# A nanobody against a Penicillium receptor L-domain protein

One phenylalanine, set on a strand, is the only aromatic residue in this largely polar site. It belongs to a receptor L-domain-containing protein from Penicillium, of which the sequence below may be a single domain. All structures and binding outcomes here were computed rather than measured.

Target: MRIVSAWQKAVAKSDACSSSVTISSQSDADKLSSCDRLDGSITISSSINGLLTINNVEEIKGALIAEGVSELTNPFVPDLESVQGGITLSNLNSLTTITMDALSQVSSSVLITGNPQLKTLGFQDLEKVEGQWELAG

Starting nanobody: QVQLQESGGGLVQAGGSLRLSCVASGRTFSINDAVWFRQAPGKERKFVAAIVGRYTAYAESVKGRFTISRDNAKNTVHLQMNSLKPEDTAVYYCHSWDKEVKEAYWGKGTQVTVSS

In silico complex, binder last:
């Protein structure tokens, strides 16, 4: 009987998807690939550089946050459809491109401020922001 | 089981060129998205270049010198590295996302050494 194996898989997936996560490497983001829905928040650590891919996650019940991550250039979050706790992308000195082409709804604010290199916003399907929308140089 | 295998590394003089390849083997995995990273001794793994969906991206330090491309018929991603500099010396790693099984894979790395 393989009860322990199956339970270990279910518990690990549930635990990984039920709490807030800090992403300090691409490998940390890869661990979220088992989660269609994340119950907590995602914070992108200042150790991230270049392009970061966050695959598979369709819903974040918490927030998506990157503040002062000076070498982040491209958050690529292609499957994300909704964020309940809001999106904050601020003071990202190297950010050029945000790719969230499936994002359609944010139940709180979208604050994209202090990003002097930002040129491309991939929010093609975004239809509803229930909080404050701020896009400021 | 899916395995990514990098190849094409080696020793090259500054100003030279190398072409790295990342090949997936295994049952049904096709490389669609790929990201190249590199890690110099004692340093953190750093982003080099990506081909994700229809987008490409490059680290500022390699723009204009490196080109990422995908050959779907051979299930291979390439990194063409021109005008190599000693600071390009590192182990180069391929990373790919498999959308069907929802897993990411890393290769074992290939060494690139650029001598002055």
């Amino acid at each position: 009987m393989r009860i322990v194996s199956a339970w270990q898989k279910a518990v690990a997936k549930s635990d990984a998807c039920s709490s807030s996560v800090t992403i300090s490497s691409q490998s940390d983001a890869d661990k979220l690939s088992s989660c269609d829905r994340l119950d907590g928040s995602i914070t992108i650590s200042s150790s991230i550089n270049g392009l970061l891919t966050i695959n598979n996650v369709e819903e974040i019940k918490g927030a998506l946050i990157a503040e002062g991550v000076s070498e982040l250039t491209n958050p690529f979050v292609p499957d994300l459809e909704s964020v309940q706790g809001g999106i904050t992308l601020s003071n990202l000195n190297s950010l050029t491109t945000i790719t969230m082409d499936a994002l359609s709804q944010v139940s709180s604010s979208v604050l994209i401020t202090g990003n002097p290199q930002l040129k491309t916003l991939g929010f093609q399907d975004l239809e509803k922001v229930e909080g404050q929308w701020e896009l400021a140089g | 089981q899916v395995q990514l295998q990098e190849s094409g590394g080696g020793l090259v003089q500054a100003g030279g060129s190398l072409r790295l390849s990342c090949v997936a083997s295994g049952r049904t995995f096709s490389i669609n998205d790929a990201v190249w990273f590199r890690q110099a001794p004692g340093k953190e793994r750093k982003f080099v270049a990506a081909i994700v969906g229809r987008y490409t991206a490059y680290a500022e330090s390699v723009k204009g010198r490196f080109t990422i491309s995908r050959d779907n018929a051979k299930n291979t991603v390439h990194l063409q590295m021109n005008s190599l500099k000693p600071e390009d010396t590192a182990v180069y790693y391929c990373h790919s996302w498999d959308k069907e099984v929802k897993e990411a894979y890393w290769g074992k790395g290939t060494q690139v050494t650029v001598s002055s």

Numbering is sequential along each chain and follows no antibody scheme. Every mutation was made in the nanobody, on the current lead, which at first was the starting design.

## 1. p.Tyr55Phe and p.Lys99Gly

Tyr55 in CDR2 lay against the target's Phe76 and Thr99 and hydrogen-bonded to its Asp101. Lys99 in CDR3 had no steady contact. Benchmarked against the current lead, the mutant ranked far lower for predicted binding. No reliable pose emerged. The lost hydroxyl or a glycine-loosened loop could have been responsible.

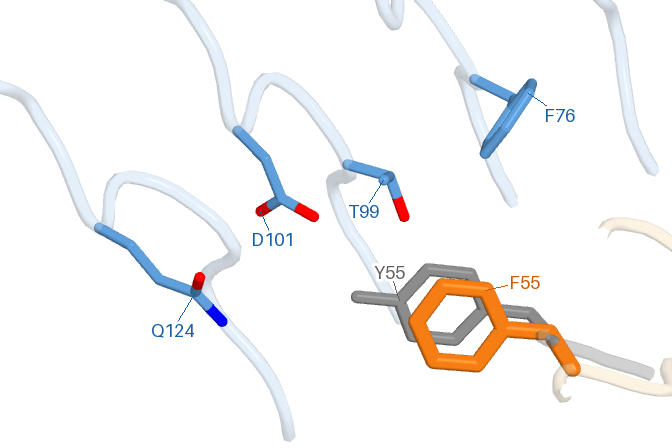
Mutation p.Tyr55Phe, overlaid on the earlier pose near target Phe76, Thr99 and Asp101, with the old side chain gray, the new one orange and target residues blue. In every panel, a dashed line is a polar contact in that particular model; a bond that most other predictions lack is treated as absent in the text.

## 2. p.Ala50Ile

Ala50 in CDR2 rested on the target's Leu51. For this binder, isoleucine was predicted to hinder binding severely. The complex could not be placed confidently, suggesting too little room for a branched side chain.

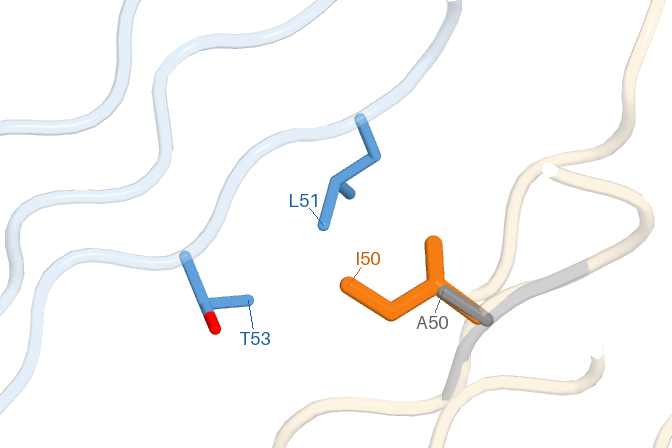
Mutation p.Ala50Ile, overlaid on the earlier pose beside target Leu51 and Thr53.

## 3. p.Trp97Asn

Trp97 in CDR3 covered the target's Ser33, Asn55 and Asn56. Our model estimated that asparagine greatly diminished binding. It found no dependable pose. Polar as this patch is, it probably needed the broad surface of a ring.

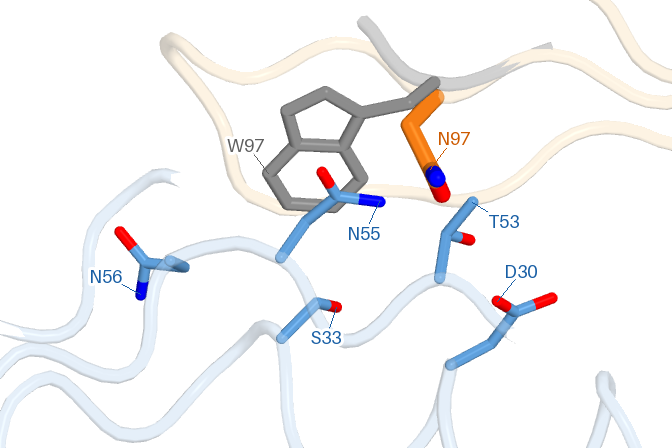
Mutation p.Trp97Asn, overlaid on the earlier pose near target Ser33, Asn55 and Asn56.

## 4. p.Ala104Tyr

Ala104 in CDR3 sat against Asp30 on a target helix. The mutant ranked far below the current lead for predicted binding. Its placement was uncertain, perhaps because tyrosine's bulk held the helix away.

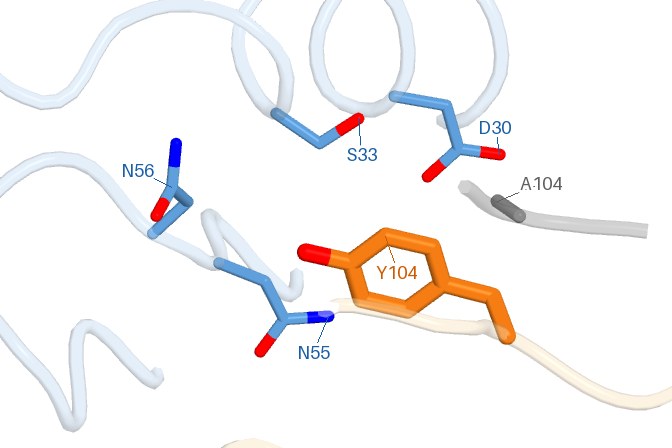
Mutation p.Ala104Tyr near target Asp30 and Ser33.

## 5. p.Trp97Phe and p.Lys102Leu

In CDR3, Trp97 touched the target's Ser33, Asn55 and Asn56, while Lys102 formed a salt bridge with its Asp36 and both touched and hydrogen-bonded to its Asn56. For this binder, the pair was predicted to help binding, and the mutant became the current lead.

Phe97 retained the target's Ser33 and Asn55. Leu102 gave up the salt bridge, but lay against target Asn56 and made a backbone hydrogen bond to target Ser33. A smaller ring and a nonpolar neighbour may have seated the loop better, though neither mutation was tested alone.

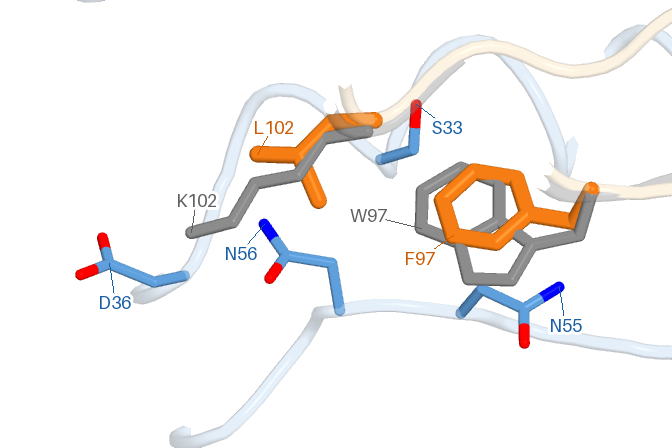
Mutations p.Trp97Phe and p.Lys102Leu with target Ser33, Asp36, Asn55 and Asn56.

## 6. p.Val52Phe and p.Leu102Lys

Val52 in CDR2 touched the target's Phe76, and Leu102 engaged its Ser33 and Asn56. Our model estimated that the pair sharply diminished binding. Phe52 added contact with target Leu51, while Lys102 regained the salt bridge to target Asp36 but lost the backbone bond to Ser33. That loss or crowding by the ring may have outweighed the gains.

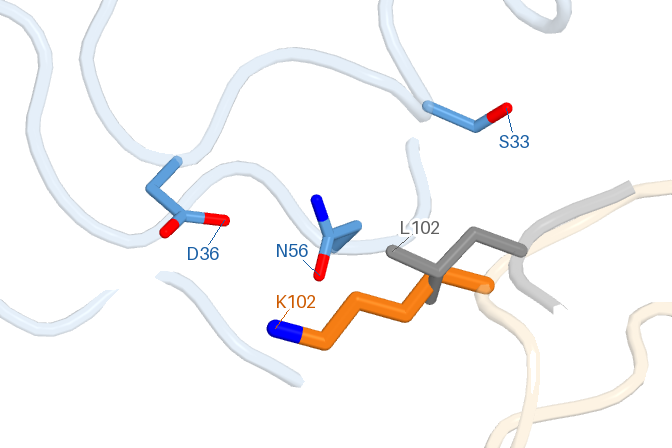
Mutation p.Leu102Lys with target Ser33, Asp36 and Asn56.

## 7. p.Leu102Gln

Leu102 lay on the target's Asn56, its backbone bonded to target Ser33. Set against the current lead, the mutant ranked far lower for predicted binding. Gln102 kept both contacts and added a hydrogen bond to Asn56, so the contacts did not explain the drop. Shielding a polar side chain from water may have cost more than that bond returned.

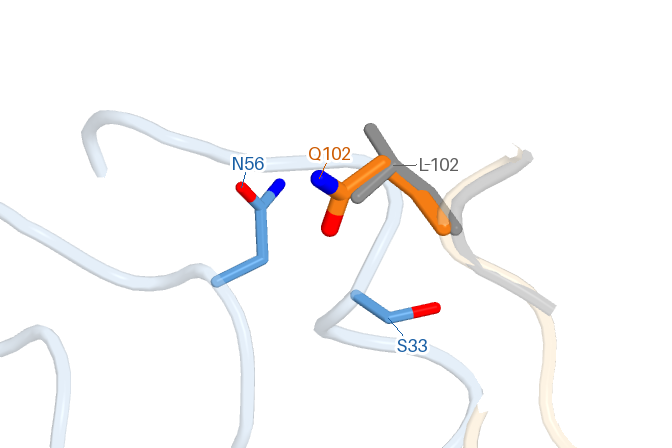
Mutation p.Leu102Gln with target Ser33 and Asn56.

## 8. p.Ala104Met

Ala104 still rested against the target's Asp30. For this binder, methionine was expected to hinder binding greatly. No trustworthy pose was found. Since a flexible chain fared as poorly as tyrosine's ring, size was the likely obstacle.

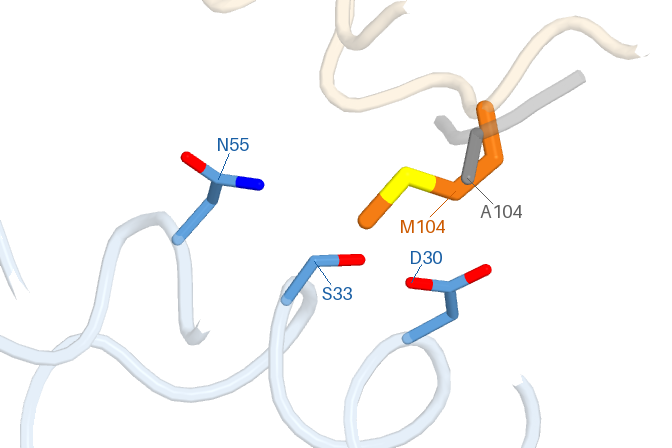
Mutation p.Ala104Met near target Asp30, Ser33 and Asn55.

## 9. p.Asp33Glu and p.Gly53Leu

Asp33 in CDR1 and Gly53 in CDR2 each only grazed the target's Phe76. Our model estimated that the pair greatly diminished binding. Yet Glu33 hydrogen-bonded to target Asn55, Leu53 met Phe76, and the nanobody's Lys99 gained a salt bridge to target Asp79. These gains left the result unexplained, although replacing glycine might have strained CDR2.

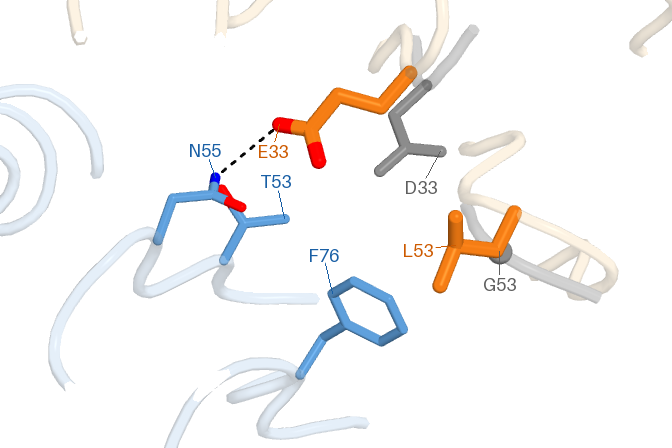
Mutations p.Asp33Glu and p.Gly53Leu with target Thr53, Asn55 and Phe76.

## 10. p.Ala57Pro and p.His95Leu

Ala57 in CDR2 brushed the target's Leu51 and Asn74. His95 in CDR3 touched its Gln26 and Asp30, hydrogen-bonding to the latter. Compared with the current lead, the mutant ranked far lower for predicted binding. It had no reliable pose. Leucine could not supply histidine's side-chain hydrogen bond, and proline may have distorted the backbone; either could have sufficed.

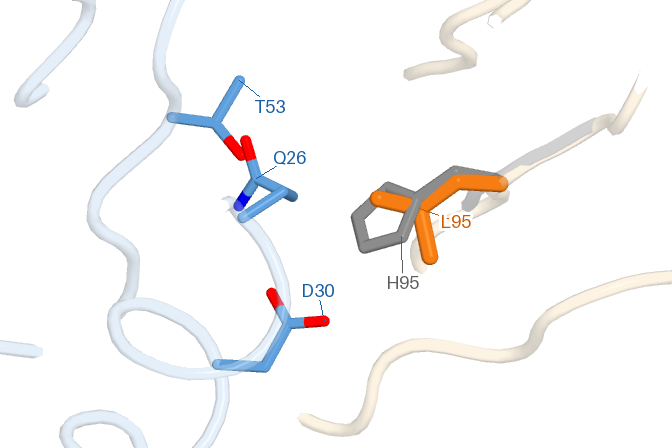
Mutation p.His95Leu, overlaid on the earlier pose near target Gln26 and Asp30.

## 11. p.Asp33Thr

The nanobody's Asp33 had only a glancing contact with the target's Phe76. For this binder, threonine was predicted to hinder binding. Thr33 made no steady contact. So small a change at the interface explained little, and aspartate may instead have supported the loop's shape.

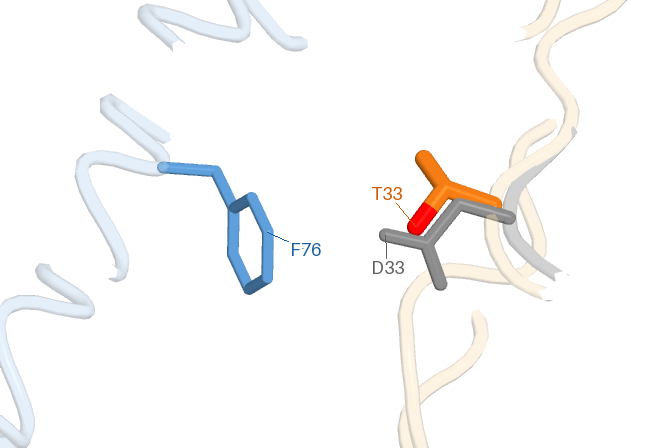
Mutation p.Asp33Thr near target Phe76.

## 12. p.Val52Pro

Val52 sat against the target's Phe76. Our model estimated that proline sharply diminished binding. Pro52 touched both Leu51 and Phe76 of the target, so lost contact was not the apparent cause. Its rigid ring and missing backbone NH may have disturbed CDR2.

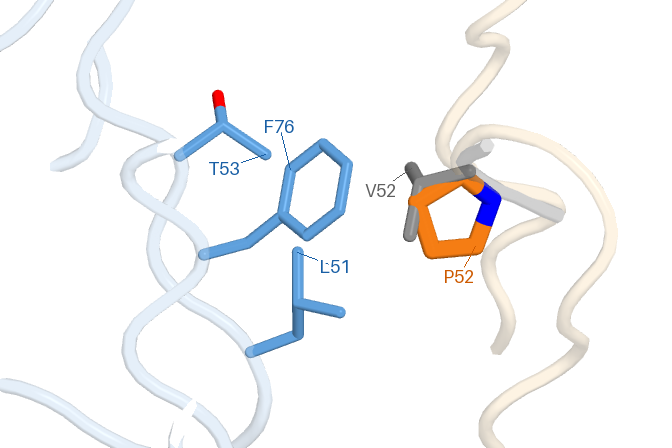
Mutation p.Val52Pro with target Leu51, Thr53 and Phe76.

## 13. p.Asp33Leu and p.Arg54Asn

Asp33 skimmed the target's Phe76, and Arg54 in CDR2 formed a salt bridge with its Asp101. The mutant ranked far below the current lead for predicted binding. Its pose was unresolved. Losing the salt bridge was a plausible cause, but replacing the nanobody's Asp33 had already been costly by itself.

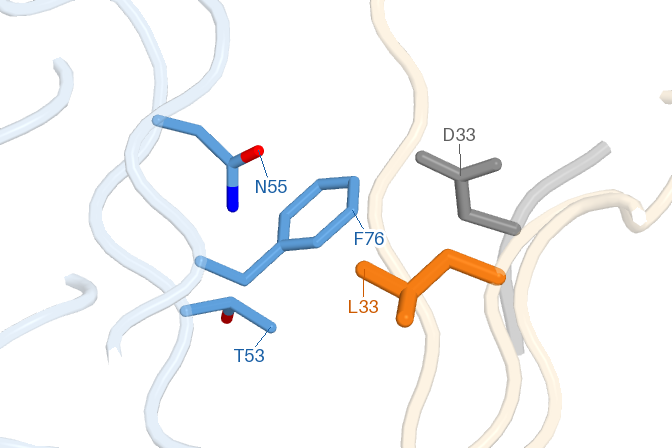
Mutation p.Asp33Leu near target Thr53, Asn55 and Phe76.

## 14. p.Val35Met and p.Ala50Leu

Val35 in CDR1 lightly touched the target's Leu51 and Thr53, and Ala50 rested on that same leucine. For this binder, the pair was expected to hinder binding severely. No confident placement emerged. Both mutations added bulk near Leu51, consistent with the crowding inferred for isoleucine at position 50.

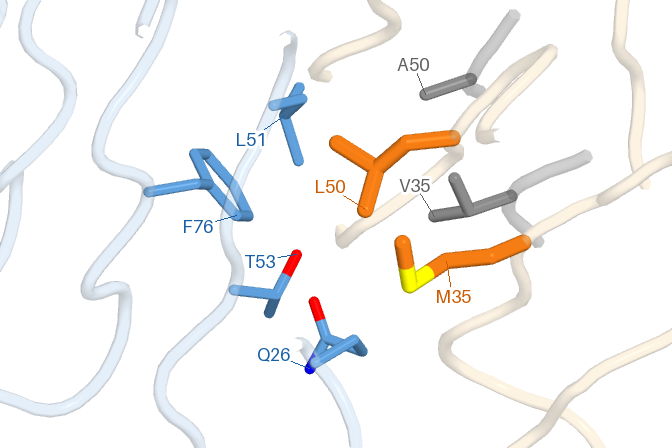
Mutations p.Ala50Leu and p.Val35Met near target Leu51, Thr53 and Phe76.

## 15. p.Val52Leu

Val52 reached only Phe76 on the target. Our model estimated that leucine boosted binding, and this mutant became the current lead. Leu52 spanned the target's Leu51, Thr53 and Phe76, and the framework's Arg45 gained a backbone hydrogen bond to target Asn49. Leucine probably filled this hydrophobic patch better than valine, without phenylalanine's bulk or proline's backbone constraint.

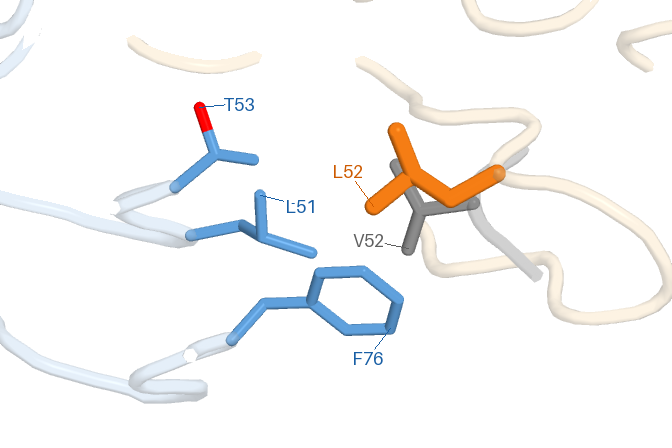
Mutation p.Val52Leu with target Leu51, Thr53 and Phe76.

## 16. p.Tyr55Phe and p.Glu103Lys

Tyr55 now hydrogen-bonded to the target's Asn74 and lay against its Phe76 and Thr97. Glu103 in CDR3 grazed target Ser33. Benchmarked against the current lead, the mutant ranked far lower for predicted binding. It gave no dependable pose. The missing hydroxyl was again a suspect, but could not be separated from the charge reversal.

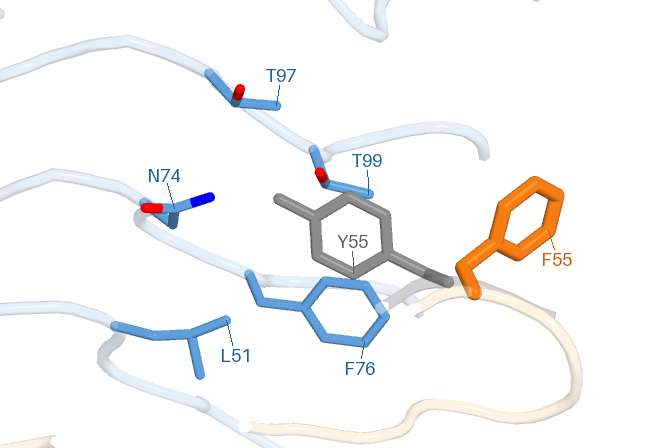
Mutation p.Tyr55Phe, overlaid on the earlier pose near target Asn74, Phe76 and Thr97.

## 17. p.Ala50Leu and p.Tyr55Arg

Ala50 touched the target's Leu51, and Tyr55 its Asn74, Phe76 and Thr97. For this binder, the pair was predicted to hinder binding greatly. The complex could not be modelled with confidence. Crowding at position 50, loss of the ring against Phe76, or both may have been responsible.

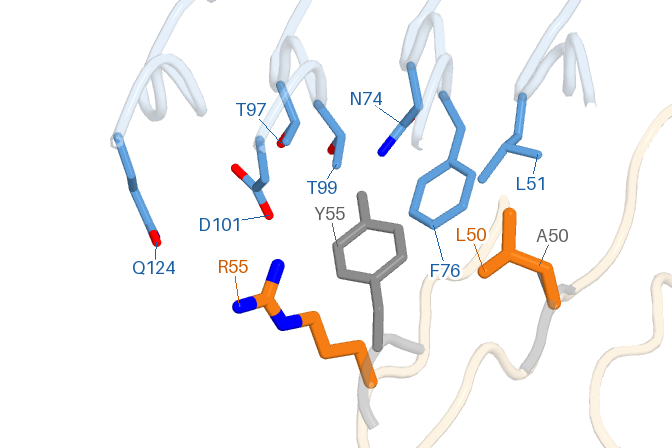
Mutations p.Tyr55Arg and p.Ala50Leu, overlaid on the earlier pose near target Leu51, Asn74, Phe76 and Thr97.

## The final design

Mutant 15 was the best overall, carrying p.Val52Leu, p.Trp97Phe and p.Lys102Leu. Its predicted binding ranked far above that of the starting design, with a confidently modelled interface.

Final nanobody: QVQLQESGGGLVQAGGSLRLSCVASGRTFSINDAVWFRQAPGKERKFVAAILGRYTAYAESVKGRFTISRDNAKNTVHLQMNSLKPEDTAVYYCHSFDKEVLEAYWGKGTQVTVSS

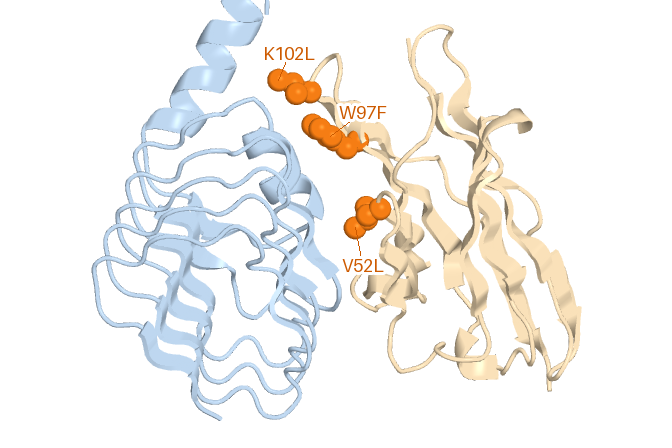
The final complex, with the target pale blue, the nanobody pale orange and side chains that differ from the start as orange spheres.

## What this target wants

On the target's strands, the predictions favored leucine at nanobody position 52, bridging Leu51, Thr53 and Phe76, with a small alanine at 50. Tyr55 offered a ring to target Phe76 and a hydrogen bond to target Asn74, although it was never mutated alone.

Around the target's Asp30, Ser33, Asn55 and Asn56, they favored an aromatic residue at nanobody position 97, best as phenylalanine paired with Leu102, and alanine at 104. His95 hydrogen-bonded to Asp30 and was likewise never tested alone.

The unmutated framework completed the interface. Its Phe37 and Trp106 met target Gln26, its Arg45 and Phe47 made backbone hydrogen bonds to target Asn49, and its Lys46 paired with target Glu71.

The predictions disfavored bulk at nanobody positions 50 and 104, proline at 52, asparagine at 97, glutamine at 102 and replacement of Asp33. Extra hydrogen bonds and salt bridges did not assure better predicted binding; both advances came with modest changes toward well-fitted nonpolar side chains.